# Designing a minibinder against a GIY-YIG nuclease family protein

The target was a GIY-YIG nuclease family protein from the PVC group.

Target sequence: MGIRIGRWTFQGPYTSPDSLEDRPGVYAVLDSAASQYSLLDCGESATVKTRLEAHDRADCWARTARGRVVYAALYTPNLRAPDRREIEREIREQYSPPCGDR

Starting binder: MEVREYNISDKYTGRVFAEDGVPYFELVPRDGKGRRRRFNFIVPTDATDEDFREAFERELRRAQ

A model of the two together, with the target as the first chain:
Amino acid sequence: MGIRIGRWTFQGPYTSPDSLEDRPGVYAVLDSAASQYSLLDCGESATVKTRLEAHDRADCWARTARGRVVYAALYTPNLRAPDRREIEREIREQYSPPCGDR
Amino acid sequence: MEVREYNISDKYTGRVFAEDGVPYFELVPRDGKGRRRRFNFIVPTDATDEDFREAFERELRRAQ
């Protein structure tokens, strides 16, 4: 169980945030269509599950996805927020997700 | 890093390789004419050779 995003192996993909944990980490929101995945959004949080359950960009994910919206997480219990943001930045630069590009 | 190659069509080979741990996907003209096109696909860790071929084929059709 895993999915390669950039140079990291995330846990997932999952069809619901219920499968995630409220741990520090980097999260990825993916479009799963025709046995392929593309990145819709990426971010970091000290509480990944809660962040995804009430995310203000969920409408962007639903509107943009051509298939099913799925979720993945890279938990980083030993990293602080700036280090998690650097991981997020690298992933956003590589994949240019359509949501959250600000 | 392991390089993988796939026959995609009469005209293209698909290559998967890594640079500094980052995987890249590339469509390479078989006859050396034309441009190599590099893409970033996201794949599960249990992806099969067929999954990779399908990803390259879909990208080729989308680019046409």

Every structure and outcome here was computed with a structural model, and none was verified by measurement.

## V22P, N40D and I42L

In the starting binder, Val22 lay against the target's Arg7, Asn40 hydrogen-bonded to its Gln94, and Ile42 nestled among its Ile3, Ile5, Tyr37, Ser38, Leu39 and Tyr95. What V22P, N40D and I42L did to predicted binding was reduce it. No reliable complex emerged. Proline may have disturbed the binder's strand, but any of the three could have been responsible.

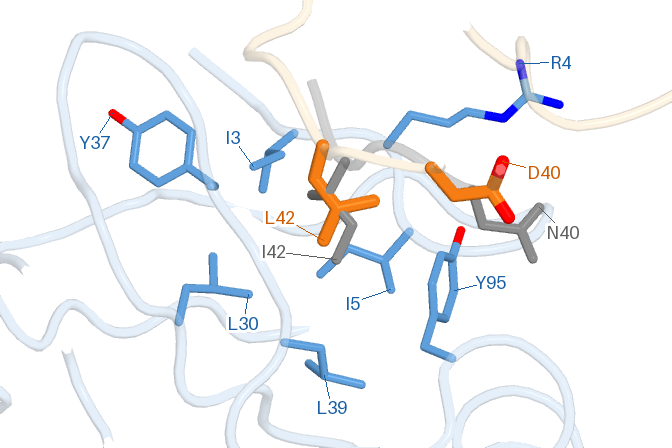
I42L and N40D near the target's Ile3, Ile5, Tyr37 and Tyr95, with old side chains gray, new ones orange and target residues blue. Throughout, dashed lines are the polar contacts of just the one model drawn; a bond that most other predictions lack is treated as absent in the text.

## G21A and R58E

The binder's Gly21 made a backbone hydrogen bond to the target's Arg4, and Arg58 bonded to its Gln36. With G21A and R58E, the modelled grip was about as tight as before. Ala21 kept the backbone bond, while Glu58 merely rested against the target's Ala34 and Gln36, so arginine's bond seemed dispensable. The starting design remained the running best.

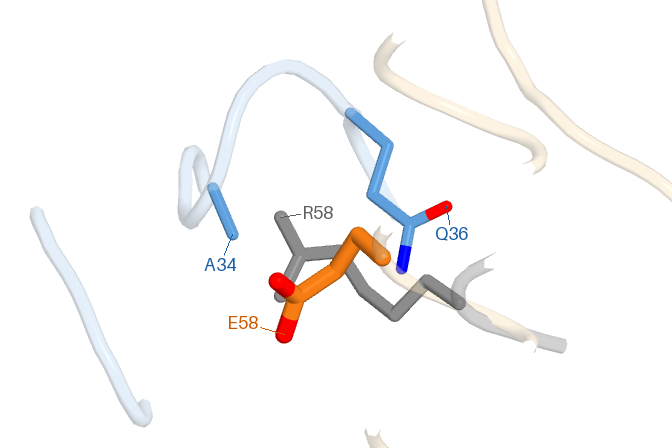
R58E beside the target's Ala34 and Gln36.

## N40L, T45K and E54L

Binder residue Asn40 engaged the target's Gln94 and Tyr95, Thr45 hydrogen-bonded to its Gly2, and Glu54 grazed its Ser35 and Gln36. With N40L, T45K and E54L engineered in, the target was predicted to find the binder a looser partner. The model could not place this variant with confidence, leaving the cause unresolved.

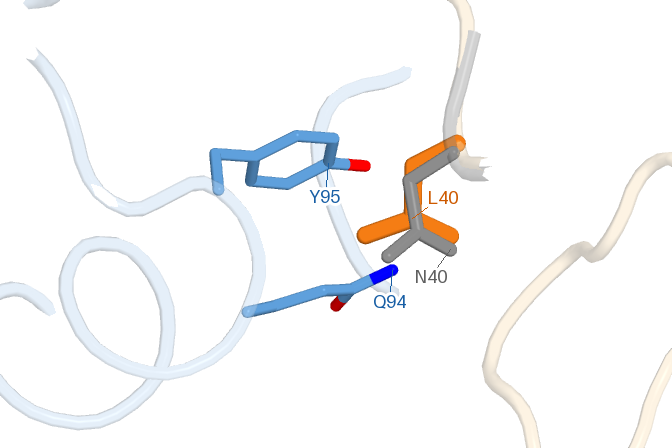
N40L, laid onto the earlier design's pose, near the target's Gln94 and Tyr95.

## D51A, A55D and R58A

Next came the binder's helix, where Asp51 brushed the target's Ser35, and Ala55 and Arg58 met its Gln36. D51A, A55D and R58A reduced predicted binding, and no dependable pose was found. Perhaps a charged aspartate fitted poorly where a small methyl group had sat.

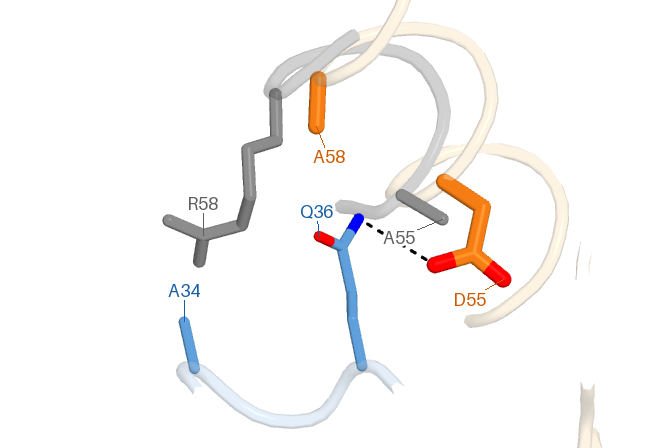
A55D and R58A near the target's Ala34 and Gln36.

## P23T, N40Q, P44Y and R58K

The binder's Pro23 skimmed the target's Arg4, Gly6 and Gln94, Asn40 bonded to Gln94, Pro44 leaned on Tyr37, and Arg58 bonded to Gln36. After P23T, N40Q, P44Y and R58K, the computed grip was far looser. With no trustworthy structure, the loss could not be traced to one mutation.

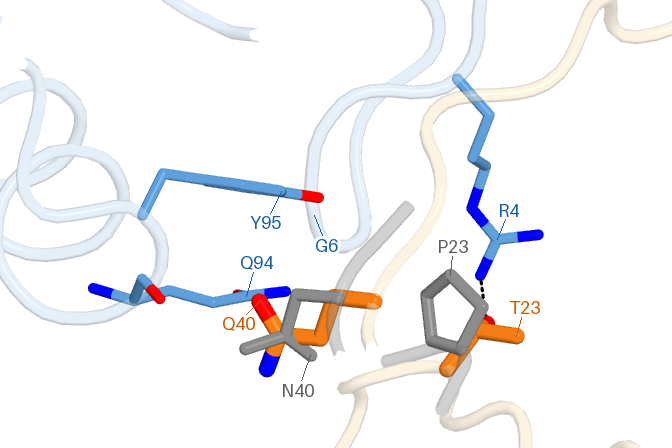
N40Q and P23T near the target's Arg4, Gly6, Gln94 and Tyr95.

## P23L and V43L

Pro23 of the binder made only glancing contacts, and Val43 paired its backbone with the target's Arg4. Given P23L and V43L, the target was expected to find a tighter partner, and this became the running best. Leu23 packed on Arg4, while Leu43 kept the backbone bond and reached the target's Gln36. The longer nonpolar side chains probably covered more surface, outweighing some packing lost at binder positions 42 and 55.

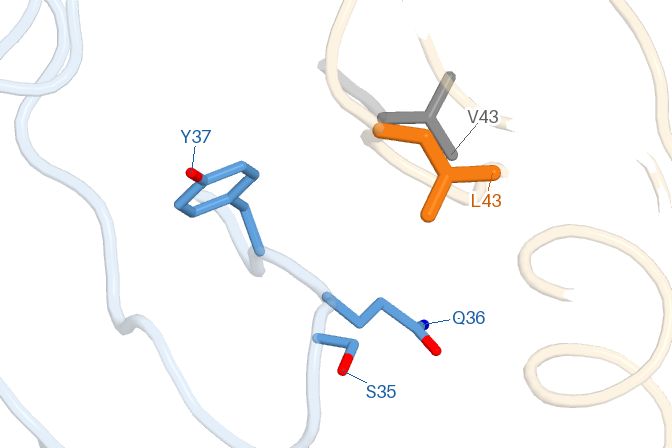
V43L beside the target's Ser35, Gln36 and Tyr37.

## I42L and L43G

The binder's Ile42 now touched the target's Ile5, Tyr37, Leu39 and Tyr95, and Leu43 lay on its Gln36. What I42L and L43G did to modelled binding was weaken it. Leu42 actually reached more target residues, but Gly43 gave up the Gln36 packing, and hydrogen bonds from binder residues 21, 40 and 58 disappeared. Glycine may have left this loop too flexible.

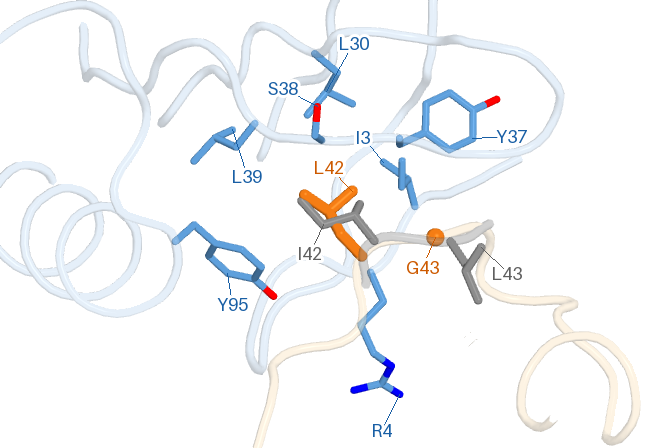
I42L and L43G among the target's Ile3, Arg4, Tyr37 and Tyr95.

## F25K, I42L and R58E

In the binder, Phe25 had no lasting target contact, Ile42 occupied the hydrophobic patch, and Arg58 bonded to the target's Ala34 and Gln36. With F25K, I42L and R58E, the predicted grip was far tighter, giving a new running best.

Leu42 packed on the target's Ile3, Ile5, Tyr37 and Tyr95 and kept a backbone bond to Tyr37. Glu58 rested on Ala34, and Lys25 stayed clear. Leucine may have fitted better with Leu43 still beside it, but several hydrogen bonds were lost, and the contacts did not explain so large a gain.

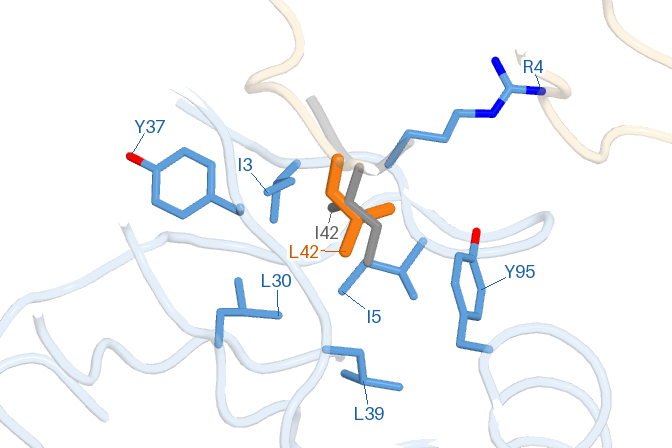
I42L among the target's Ile3, Ile5, Tyr37 and Tyr95.

## L42I and A55N

The binder's Leu42 sat in that patch, and Ala55 just reached the target's Gln36. With L42I and A55N built in, the target was predicted to find a far looser partner. Ile42 touched the same residues and Asn55 bonded to the backbone of the target's Ala34, yet binder residues 21 and 22 let go of Arg4 and Arg7. Either mutation might have shifted the binder's seating.

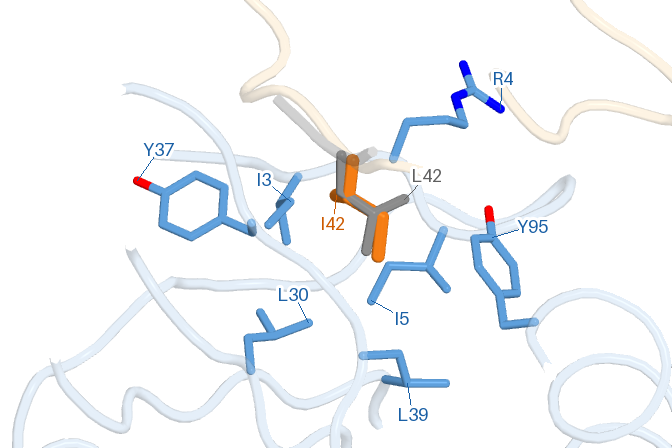
L42I among the target's Ile3, Ile5, Tyr37 and Tyr95.

## A18E, V22A, R53I and E57K

Of the binder's Ala18, Val22, Arg53 and Glu57, only Val22 steadily touched the target, at Arg7. A18E, V22A, R53I and E57K improved predicted binding and were carried forward. Glu18 formed a salt bridge with the target's Arg4, Ala22 settled on its Gly6, and the binder's Leu23 gained backbone bonds to Gly6 and Gln94. Charge pairing and a closer strand were plausible reasons, since Ile53 and Lys57 stayed out of contact.

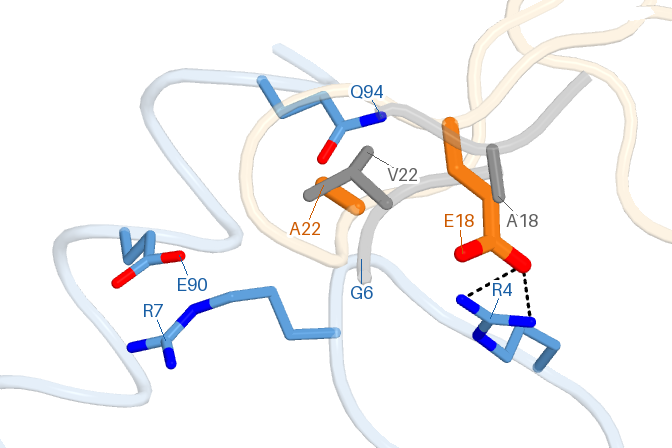
V22A and A18E near the target's Arg4, Gly6 and Arg7.

## E18A, N40K, L42V and R62A

The binder's Glu18 paired with the target's Arg4, Asn40 lay on Tyr95, Leu42 filled the patch, and Arg62 sat against the like-charged Arg66. After E18A, N40K, L42V and R62A, the modelled grip was much looser, with no convincing pose. Removing the salt bridge's negative charge while shortening the hydrophobic anchor may have cost too much.

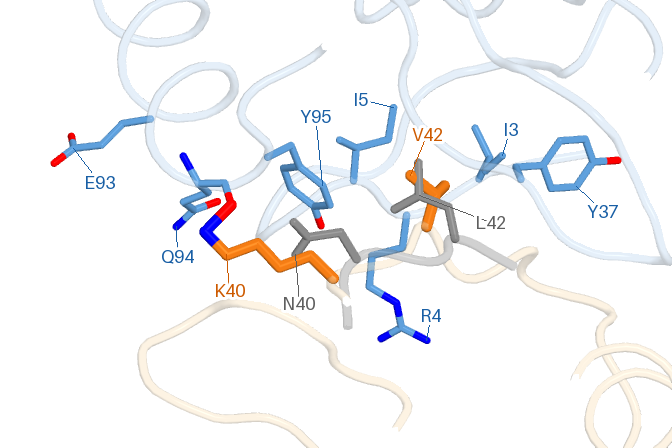
L42V and N40K near the target's Ile3, Ile5, Tyr37 and Tyr95.

## Y24L and N40I

Binder residues Tyr24 and Asn40 rested on the target's Gln94 and Tyr95, respectively. With Y24L and N40I, the target was expected to find a looser partner. Ile40 still met Tyr95, but Leu24 hardly reached Gln94, and the binder's Leu23 lost its backbone bonds to Gly6 and Gln94. The tyrosine ring may have helped seat that strand.

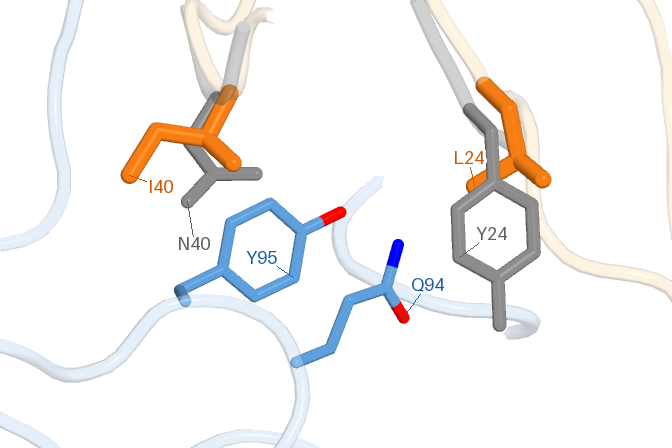
N40I and Y24L beside the target's Gln94 and Tyr95.

## E18D, D20S, L42A and E59K

Alongside the binder's Glu18 salt bridge and Leu42 anchor, Asp20 grazed the target's Arg7 and Glu59 bonded to its Gln36. What E18D, D20S, L42A and E59K did to computed binding was reduce it sharply. Asp18 scarcely reached Arg4, Ser20 still grazed Arg7, and Lys59 touched Gln36 without bonding. Ala42 kept its backbone bond but packed only on Ile3, probably leaving the patch underfilled.

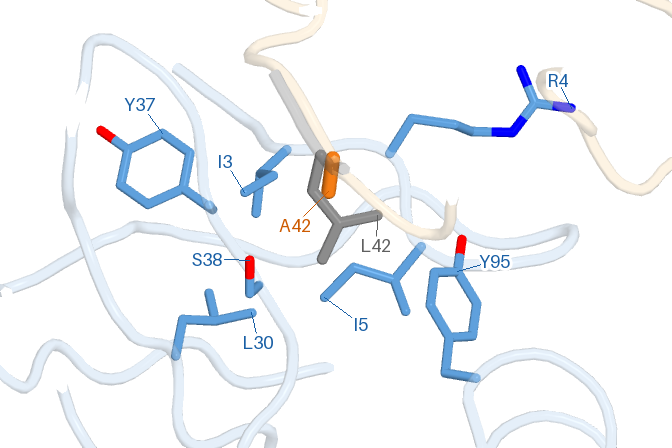
L42A among the target's Ile3, Ile5, Tyr37 and Tyr95.

## E18D, L42F, T45D and E59Q

The binder's Glu18, Leu42 and Glu59 started from those same contacts, while Thr45 held the target's Gly2 and Ile3. With E18D, L42F, T45D and E59Q, the predicted grip was essentially unchanged, so the running best stood.

This time Asp18 kept the salt bridge, and Gln59 still bonded to Gln36. Phe42 spread onto the target's Ser38 and Leu39, while Asp45 kept backbone pairing with Gly2 but lost Ile3, and the binder's Leu23 lost backbone bonds. Gains and losses may have cancelled.

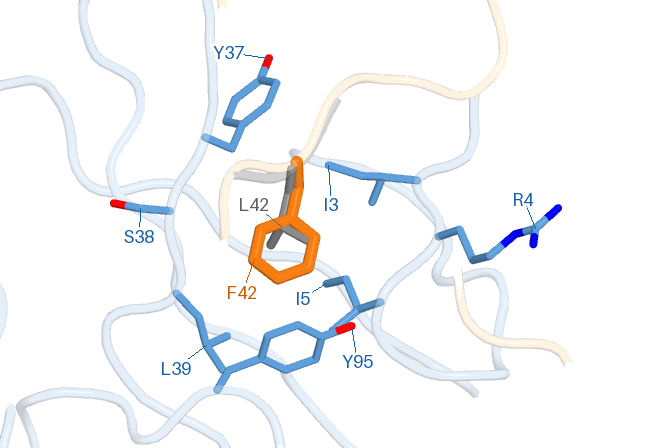
L42F among the target's Ile3, Ile5, Tyr37, Leu39 and Tyr95.

## A22G, F41I, L43Q and A55Q

The binder's Ala22 lay on the target's Gly6 and Leu43 on its Gln36, which Phe41 and Ala55 also brushed. With A22G, F41I, L43Q and A55Q introduced, the target was predicted to find a much looser partner. No pose was credible, though lost nonpolar packing was one possible cause.

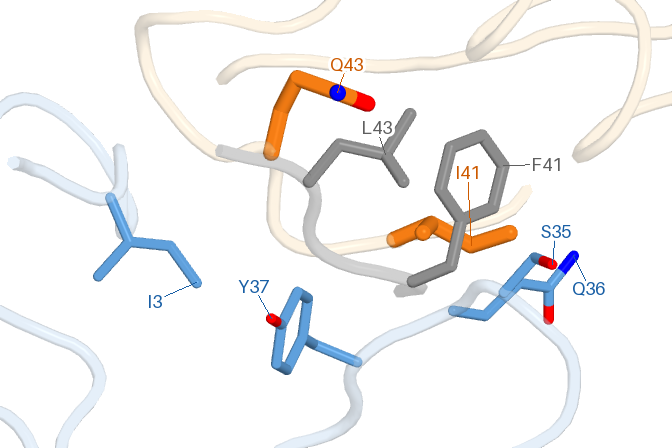
L43Q and F41I near the target's Ser35, Gln36 and Tyr37.

## V3T, R37V, N40G and E54A

The binder's Val3, Arg37 and Glu54 had no persistent target contacts, and Asn40 rested on the target's Tyr95. V3T, R37V, N40G and E54A improved modelled binding, making this the running best. Gly40 only skimmed the target, Ala54 grazed its Gln36, and the binder's Leu42 gained contact with Ser38. Glycine may have let the loop settle, though these small contact changes explained little.

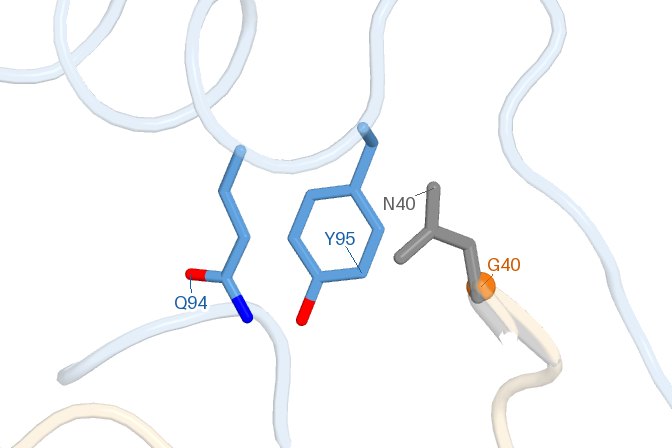
N40G beside the target's Gln94 and Tyr95.

## L23Y, F41L, L42K and R62F

The binder's Leu23 engaged the target's Arg4, Gly6 and Gln94, Phe41 brushed Gln36 and Tyr37, Leu42 filled the patch, and Arg62 met Arg66. After L23Y, F41L, L42K and R62F, the expected grip was far looser, and the binder's placement was uncertain. Burying lysine's charge among hydrophobic residues was a likely liability.

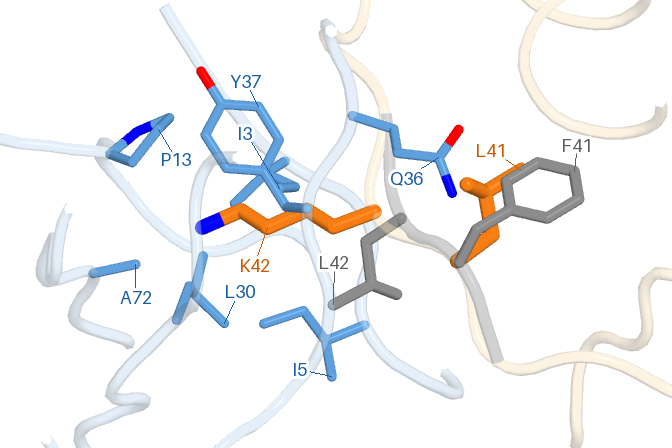
L42K and F41L, laid onto the earlier design's pose, near the target's Ile3, Ile5, Gln36 and Tyr37.

## L23Y and Y24H

Leu23 of the binder packed on the target's Arg4, and Tyr24 on its Gln94. Given L23Y and Y24H, the target was predicted to find a looser partner. Both packing contacts survived, but the backbone bond to the target's Gly6 vanished, as did the salt bridge from the binder's Glu18. The bulkier Tyr23 may have displaced Arg4.

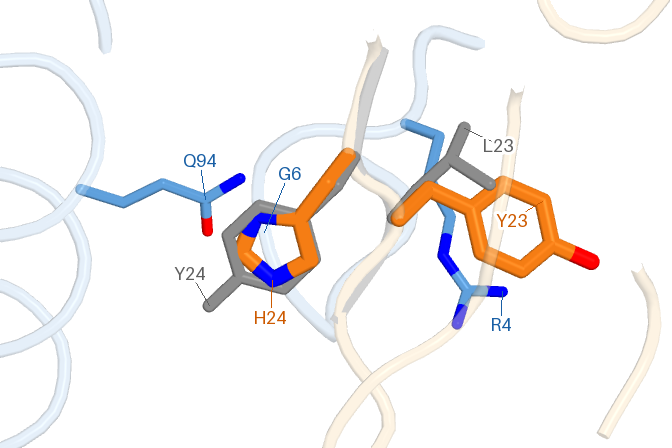
L23Y and Y24H near the target's Arg4, Gly6 and Gln94.

## L43I and R62N

The binder's Leu43 lay on the target's Gln36, and Arg62 against its Arg66. What L43I and R62N did to predicted binding was reduce it greatly, with no reliable complex. Removing a like-charge pairing did not suffice. Isoleucine's branching near the backbone or the loss of arginine's packing could have mattered.

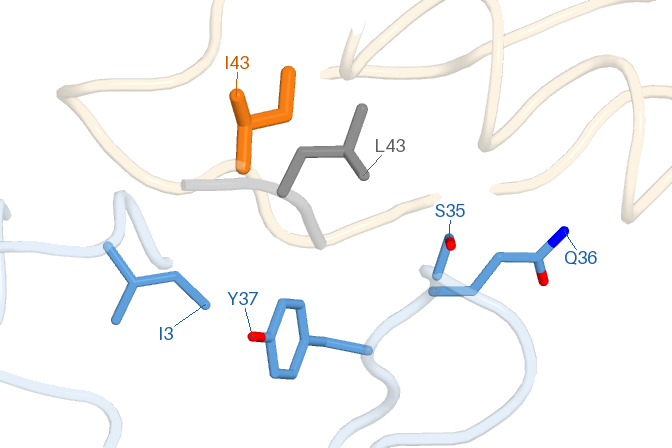
L43I near the target's Ser35, Gln36 and Tyr37.

## The overall best

The best design was the variant that added V3T, R37V, N40G and E54A. It also carried P23L, V43L, F25K, I42L, R58E, A18E, V22A, R53I and E57K. Its interface was confidently modelled, and its predicted binding far exceeded the starting design's.

Final binder: METREYNISDKYTGRVFEEDGALYKELVPRDGKGRRVRFGFLLPTDATDEDFIAAFKEELRRAQ

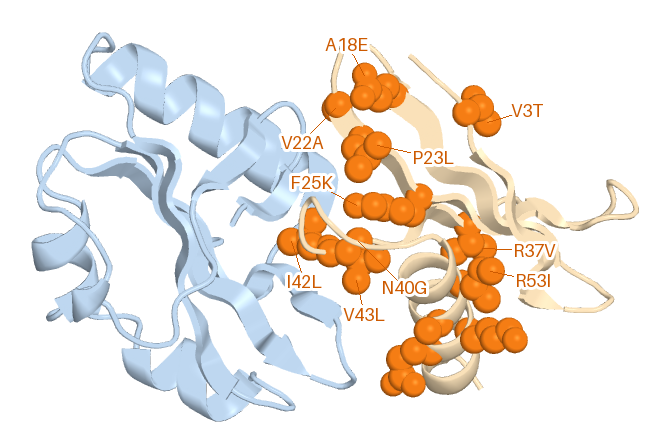
The final complex, with the target pale blue, the binder pale orange and side chains that differ from the start as orange spheres.

## What this target wanted

The predictions favored a sizeable hydrophobic residue at binder position 42, against the target's Ile3, Ile5, Tyr37 and Tyr95. Leucine served best and phenylalanine appeared tolerable, whereas variants with alanine, valine or lysine fared badly. Nearby, they favored binder Leu43 on the target's Gln36, Pro44 on its Tyr37, Thr45 bonding to its Gly2, and glycine at 40.

On the binder's strands, they favored an acidic residue at 18 to pair with the target's Arg4, a small Ala22 against Gly6, Leu23 on Arg4 with its backbone bonded to the target, and Tyr24 on Gln94. On the helix, the best design had Glu58 and Glu59 meeting the target's Gln36.

Variants that enlarged binder Ala55, or replaced Leu43 or Arg62, consistently lost predicted binding, making those changes ones to avoid. Because mutations always came in groups, each preference remained an inference.